Student: Our target is the Rieske domain-containing protein from Caldimicrobium, perhaps only one domain of it, and the binder is a nanobody. Here are the two sequences.
Target: MKRRDFLKFLGFFSIGFFGFLGLQNLAYLSRPAPKKIFLSKSDLEKIKTLYLGEDFILVKKEIGYLSFSRRCPHLGCKLNFDPERELIVCPCHQSKFTLQGKFLEGPAKKDLRKIPSKLKDEGLEVELT
Starting nanobody: QVQLVESGGGLVQSGDSLRLSCTASGRSFKILVMGWYRQAPGKRRELVADITINGGTNYADSVKGRFTISRDNTKDTVYLQMNSLKPEDTAVYYCNAEYLRSPDDYWGKGTQVTVSS

Modelled complex:
Amino acid sequence: MKRRDFLKFLGFFSIGFFGFLGLQNLAYLSRPAPKKIFLSKSDLEKIKTLYLGEDFILVKKEIGYLSFSRRCPHLGCKLNFDPERELIVCPCHQSKFTLQGKFLEGPAKKDLRKIPSKLKDEGLEVELT
Amino acid sequence: QVQLVESGGGLVQSGDSLRLSCTASGRSFKILVMGWYRQAPGKRRELVADITINGGTNYADSVKGRFTISRDNTKDTVYLQMNSLKPEDTAVYYCNAEYLRSPDDYWGKGTQVTVSS
Repeated sequence: MKRRDFLKFLGFFSIGFFGFLGLQNLAYLSRPAPKKIFLSKSDLEKIKTLYLGEDFILVKKEIGYLSFSRRCPHLGCKLNFDPERELIVCPCHQSKFTLQGKFLEGPAKKDLRKIPSKLKDEGLEVELT
Repeated sequence: QVQLVESGGGLVQSGDSLRLSCTASGRSFKILVMGWYRQAPGKRRELVADITINGGTNYADSVKGRFTISRDNTKDTVYLQMNSLKPEDTAVYYCNAEYLRSPDDYWGKGTQVTVSS
């Protein structure tokens, strides 16, 4: 290998390496920022059993609240609520979960992903991640 | 009113076996999940094992291969067979139940398991 060809080879790897790092940085920077949703006291008082948000499920407990991702752990379908059975269900492949997010049956085979929430004096803050 | 009554705890030596049982009463709805948790002094309560109404089981890594959970749905009773006990298994063991139509779970009062070396 001639010295000139070796230097060209090194330059090619340097360009490819920085291009790769740039793509990784762009992918990281393009990730959605964590989104915070706030529910006022009046919103919370309307909840009897659970609330279906766009991307989260909020379950009312005797003390406080429990929140989950509304995305089924199988393939990410939006979860629904079966009011007759009081189960959280996936409409795509019929996975079923308890009100506490426990997997019962179906192809998901995983519990619902819990989402952070903080009860404050003025309401509840849910952090979508 | 729901009651969960544990039994089978005690003082044993390392390598011994114990069998815990817990019977739930006071509510006619199906119990979707029953399980065992434990808490050692100064530590947080941790899941040991649970079992769904359909027989699906889950175990903590620290007890896999040594402990076996089972349930009898006709008696609303959950069992924990604990083999090859170690001093590290010393804790208060709590029964837990998740009922259909309840967003809250229920807890027993706990039973002490003490494993001496």
What kind of protein is this, and where does the nanobody sit?

Tutor: Rieske domains typically hold an iron-sulfur cluster. The site combines strand residues Val59, Lys60, Glu86 and Leu87 with loops, including Lys48 to Thr49, Lys61 to Glu62, Glu84 to Arg85 and Thr98 to Leu104. It therefore offers both charges and greasy patches. Every structure and outcome we discuss is computed, not measured, so experiments could disagree. Residues are numbered sequentially along each chain.

Student: The first design carries R101K and P103R, both in CDR3. What happens?

Tutor: Computed binding goes up, so both substitutions join the baseline. The binder's Arg101 lies against target Glu86; Lys101 stays there and adds a side-chain hydrogen bond to the backbone of Glu84. Pro103 touches target Lys60 and Leu99. Arg103 keeps those contacts, reaches Thr49 and hydrogen-bonds to the backbone of Lys48. A likely reason is that a long, polar side chain can do more here than proline, though the two changes aren't separated.

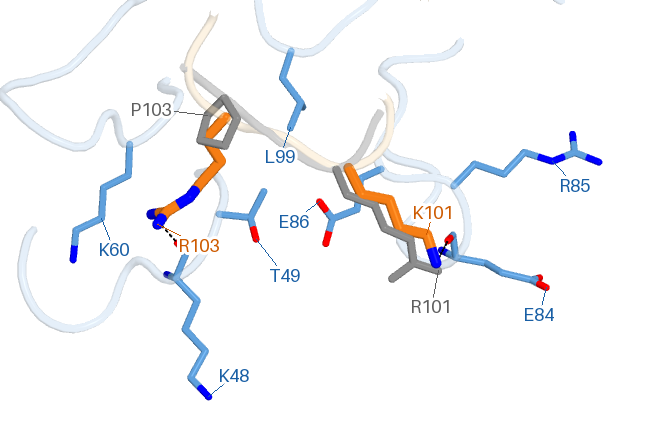
R101K and P103R in the nanobody, near target Lys48, Thr49, Lys60, Glu84, Arg85, Glu86 and Leu99 (old side chains gray, new ones orange, target residues blue). Dashes in these pictures mark polar contacts in a single prediction; the text goes by what most predictions agree on, which may be fewer bonds.

Student: Next come three CDR3 substitutions together: N96Y, L100E and D104E. Doesn't that add a lot of acid?

Tutor: It does, and computed binding goes up again; all three are carried forward. The contacts only partly say why. Tyr96 gains light contact with target Gln100 and Lys102, where Asn96 had none. Leu100 loses a faint touch on Arg85 when it becomes Glu. Glu104 keeps Asp104's hydrogen bond to the backbone of target Glu62, but also its uneasy closeness to that residue's negative charge. No single change can take the credit.

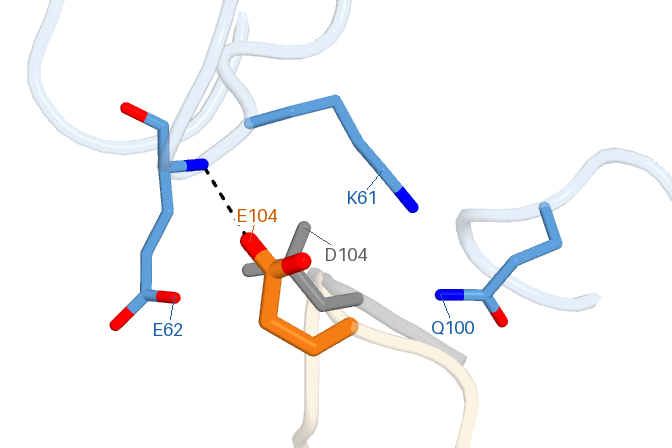
D104E in the nanobody, beside target Lys61, Glu62 and Gln100.

Student: Now N54V in CDR2 with S102W in CDR3. Both swap a polar residue for a greasy one.

Tutor: Computed binding goes down sharply, and the baseline stays. There, the binder's Asn54 hydrogen-bonds to target Glu105, and Ser102 uses its backbone to hydrogen-bond to Gln100. The model can't place the new design reliably, so its contacts can't be read. Perhaps bulky Trp102 crowds a tight spot, but Val54 also gives up polarity.

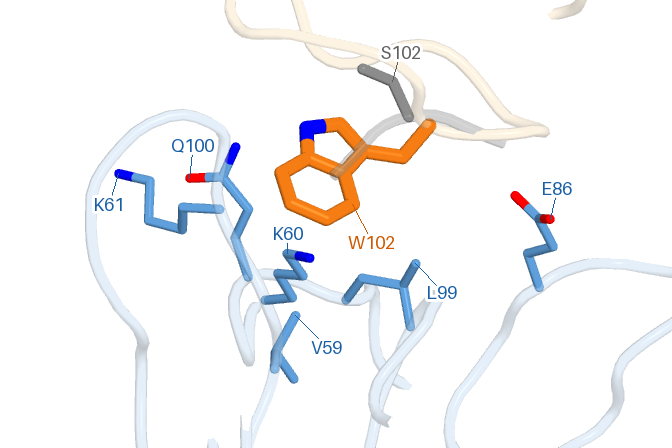
S102W in the nanobody, with target Val59, Lys60, Lys61, Glu86, Leu99 and Gln100.

Student: What about L32Y in CDR1 plus Y96R in CDR3?

Tutor: That sends computed binding down sharply too, so neither is kept. In the baseline, the binder's Leu32 nestles against target Thr98 and Leu104, while Tyr96 grazes Gln100 and Lys102. No dependable pose comes out for the variant. One plausible problem is charge, since Arg96 would put a positive group near positive Lys102.

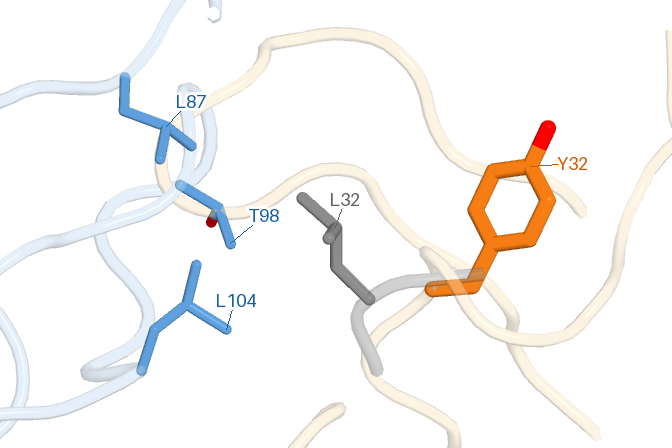
L32Y laid onto the earlier design's pose, near target Leu87, Thr98 and Leu104.

Student: The next design pairs D50T in CDR2 with Y96L in CDR3. Could the rest of the interface compensate?

Tutor: Not according to the model: computed binding drops sharply, and the baseline is unchanged. The binder's Asp50 forms a salt bridge with target Lys102, which uncharged Thr50 cannot make. Leu96 also loses Tyr96's light contacts. Glu98 picks up a salt bridge with Lys102, yet the design still falls, which suggests that Asp50's charge is hard to replace.

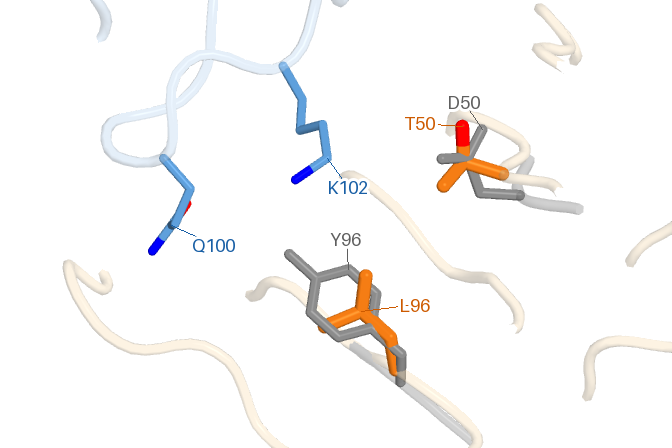
D50T and Y96L in the nanobody, near target Gln100 and Lys102.

Student: Then E98G and D105H, both in CDR3. Each removes an acid.

Tutor: Again there is a steep fall in computed binding, and neither is adopted. The baseline's Glu98 hydrogen-bonds to target Thr98 and lies along Gln100 and Lys102; its Asp105 rests on Gln100. Gly98 has no side chain to do that work, which may be part of the trouble. The variant's pose is too uncertain to show more.

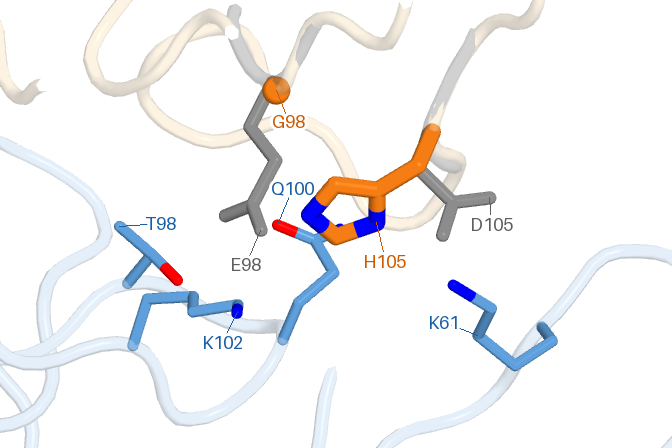
E98G and D105H laid onto the earlier design's pose, near target Lys61, Thr98, Gln100 and Lys102.

Student: Position 98 returns in E98W, alongside E104L. Would bulk and grease serve better?

Tutor: Computed binding falls a long way here as well, so both acids stay. Trp98 and Leu104 lack the negative charge of the glutamates they replace. In the baseline, those glutamates hydrogen-bond to target Thr98 and to the backbone of Glu62. Losing that polar character probably hurts, but without a trustworthy pose we can't divide the blame.

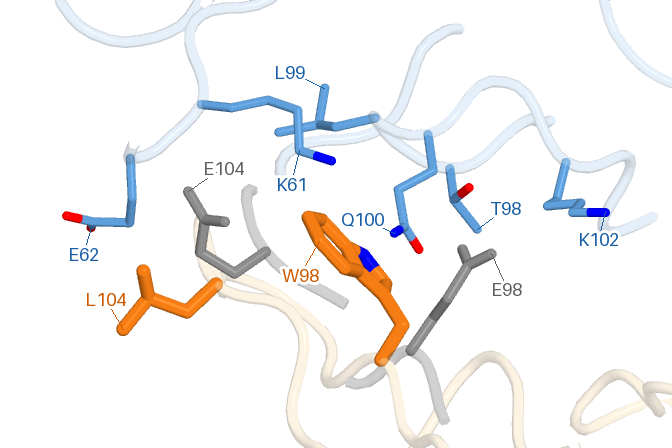
E98W and E104L in the nanobody, near target Lys61, Glu62, Thr98, Leu99, Gln100 and Lys102.

Student: K101S and S102T are neighbors in CDR3. Serine is still polar, and threonine is close to serine.

Tutor: Even so, computed binding goes down sharply and the baseline holds. The binder's Lys101 hydrogen-bonds to the backbone of target Glu84 and lies against Arg85 and Glu86. Ser101 is much shorter and uncharged, so it probably can't cover the same ground. Thr102 adds only a little bulk, and its share of the loss is unknown, as the pose is unreliable.

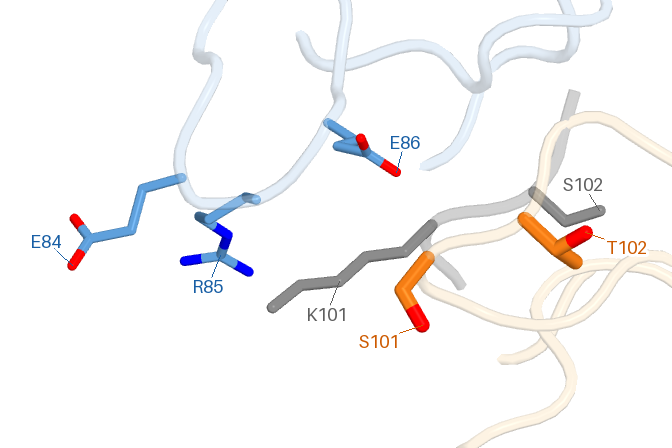
K101S and S102T in the nanobody, near target Glu84, Arg85 and Glu86.

Student: How about T52G in CDR2 with R103K in CDR3? The second keeps the positive charge.

Tutor: Computed binding still plunges, and both are dropped. The baseline's Arg103 touches target Thr49, Val59 and Leu99, its side chain hydrogen-bonds to the backbone of Lys60, and its own backbone bonds to Lys61 and Gln100. Charge alone may not replace arginine's larger polar group. Gly52, however, also removes the side chain that rests on Leu104, and the model settles on no clear pose.

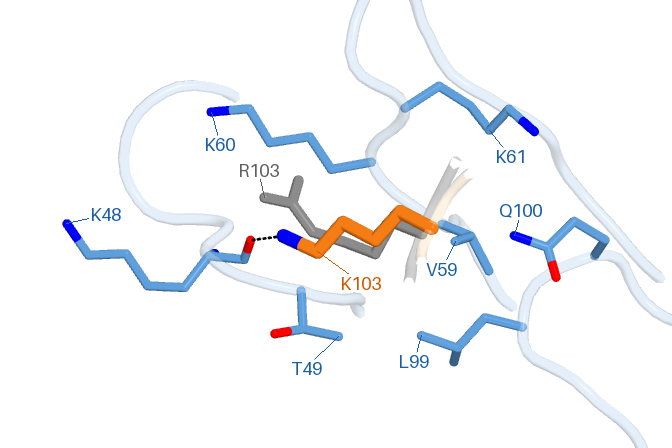
R103K in the nanobody, near target Lys48, Thr49, Val59, Lys60, Lys61, Leu99 and Gln100.

Student: The next one spans all three CDRs: L32V, N54D and K101L.

Tutor: Computed binding goes down sharply, so none is carried forward. Val32 is greasy like Leu32 but smaller, Asp54 would bring a negative charge toward target Glu105, and Leu101 gives up the charge and polarity that Lys101 offers near Glu84 and Glu86. Any of these could matter; with no firm pose, the model doesn't say which.

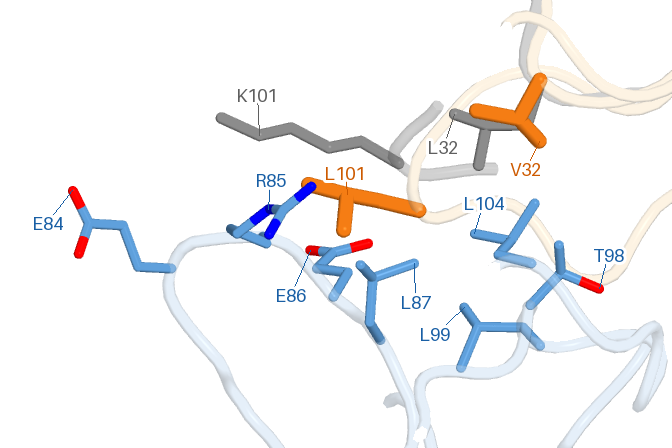
L32V and K101L laid onto the earlier design's pose, near target Glu84, Arg85, Glu86, Leu87, Thr98, Leu99 and Leu104.

Student: T52S and D105S look gentler, one in CDR2 and one in CDR3. Do they pass?

Tutor: No, computed binding goes down, though less steeply than in the recent designs, and the baseline remains. Here the contacts are readable. Ser52 only grazes target Leu104, where Thr52 sits firmly, probably because it lacks threonine's methyl group. Ser105 makes just faint contact with Lys61 and Gln100. Both contacts weaken, so the loss can't be assigned to one.

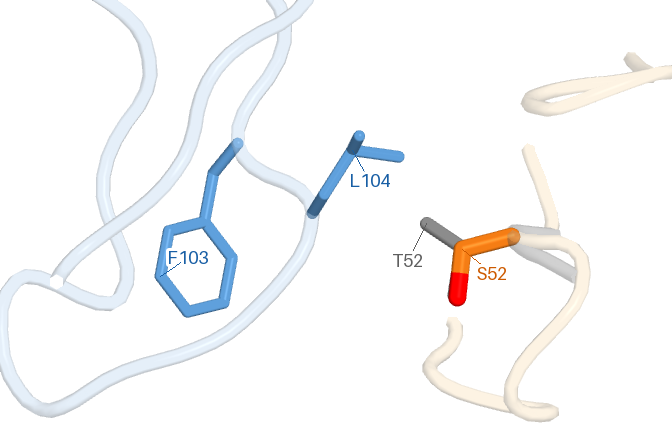
T52S in the nanobody, near target Phe103 and Leu104.

Student: Now three in CDR3: K101Y, R103N and E104K. Lys104 would face target Glu62 with the opposite charge.

Tutor: It does form that salt bridge, yet computed binding drops steeply and the baseline stays. Tyr101 keeps Lys101's contacts with Glu84, Arg85 and Glu86. Asn103 keeps the hydrogen bond to the backbone of Lys60 but loses touch with Thr49 and Val59, perhaps because it is shorter. That may contribute, but the contacts don't fully explain so large a fall.

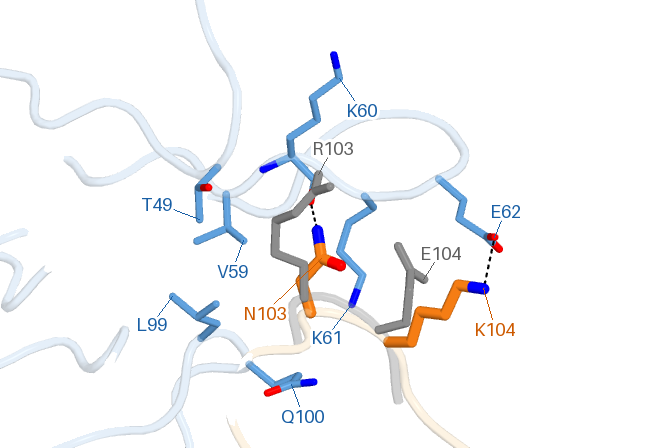
R103N and E104K in the nanobody, near target Thr49, Val59, Lys60, Lys61, Glu62, Leu99 and Gln100.

Student: T52Y enlarges the CDR2 residue, while K101R restores the starting residue in CDR3. What then?

Tutor: Computed binding goes down sharply, and neither is taken up. Arg101 was present in the starting design, so bulky Tyr52 is the likelier culprit, possibly too large for Thr52's place against target Leu104. That remains a guess, because the pose isn't dependable and the pair was never split.

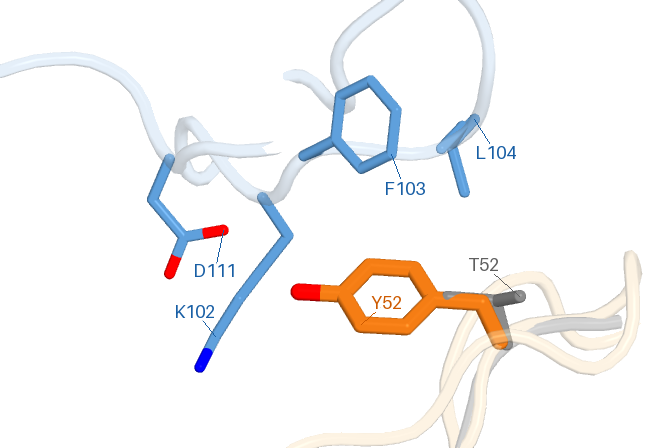
T52Y laid onto the earlier design's pose, near target Lys102, Phe103, Leu104 and Asp111.

Student: And Y96F with S102P, both in CDR3? Phe96 is still aromatic.

Tutor: Computed binding falls steeply once more, leaving the baseline as it was. Ser102's link to target Gln100 is a hydrogen bond from its backbone, and proline has no backbone N-H and is rigid, so Pro102 may disturb the loop. Phe96 loses only a hydroxyl, but its effect can't be isolated, and the predicted pose is again unreliable.

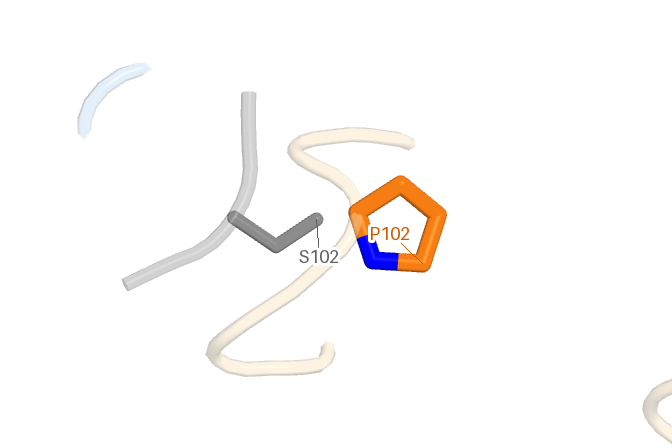
S102P in the nanobody, with no target residue close enough to be drawn.

Student: The next design has N54G in CDR2 and E98D in CDR3. One removes a side chain; the other shortens an acid.

Tutor: Computed binding goes up, and both become part of the baseline. Asp98 keeps the hydrogen bond to target Thr98 and the contact with Gln100, though it no longer reaches Lys102. Gly54 gives up the hydrogen bond to Glu105, so that bond seems dispensable here. Asp50 now also lies near the like-charged Asp111. The contacts don't clearly explain the gain.

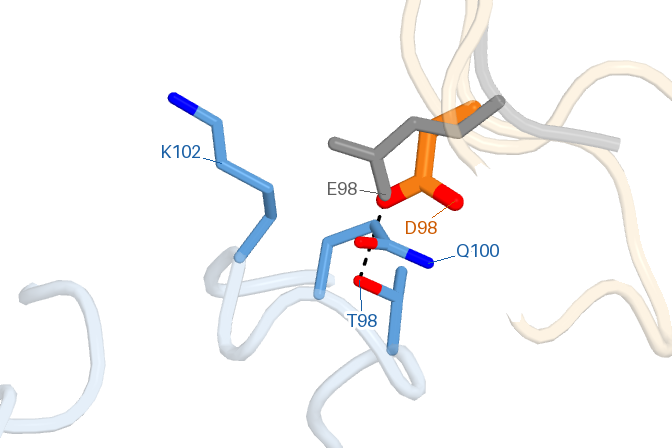
E98D in the nanobody, near target Thr98, Gln100 and Lys102.

Student: So which design finishes on top?

Tutor: This last one, the final baseline. It carries N54G, N96Y, E98D, L100E, R101K, P103R and D104E, and its computed binding is far above the start's.
Final nanobody: QVQLVESGGGLVQSGDSLRLSCTASGRSFKILVMGWYRQAPGKRRELVADITIGGGTNYADSVKGRFTISRDNTKDTVYLQMNSLKPEDTAVYYCYADYEKSREDYWGKGTQVTVSS

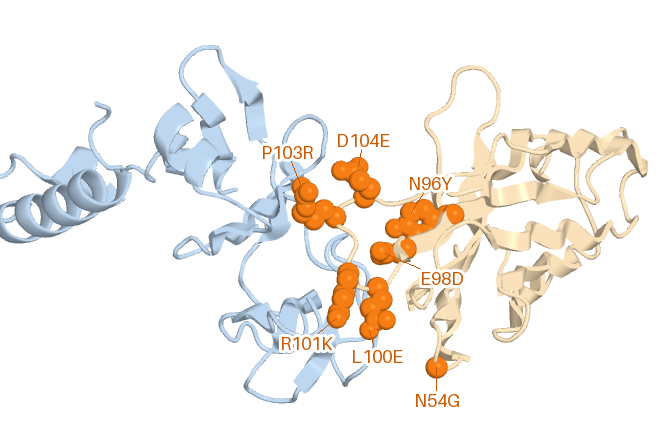
The whole final complex, target pale blue and nanobody pale orange, with the side chains that differ from the start as orange spheres.

Student: What does this target want from a binder, then?

Tutor: The predictions favor an acid at binder position 50 for target Lys102, and a compact acid at 98 for Thr98 and Gln100. They favor leucine at 32 and threonine at 52, against Leu104; smaller or larger replacements there all came in losing designs. In CDR3, they favor lysine at 101 beside Glu84 and Glu86, serine at 102, arginine at 103 along Thr49 and Lys60, glutamate at 104 by Glu62, and aspartate at 105 on Gln100. Tyrosine at 96 does best, though its contacts are slight. Position 54 can apparently be bare glycine.

Avoid trading the acids at 50 and 98 for neutral residues, shortening 101 or 103, or putting tryptophan or proline at 102. Most of these substitutions were predicted in combination, so treat each lesson as a lead to test alone.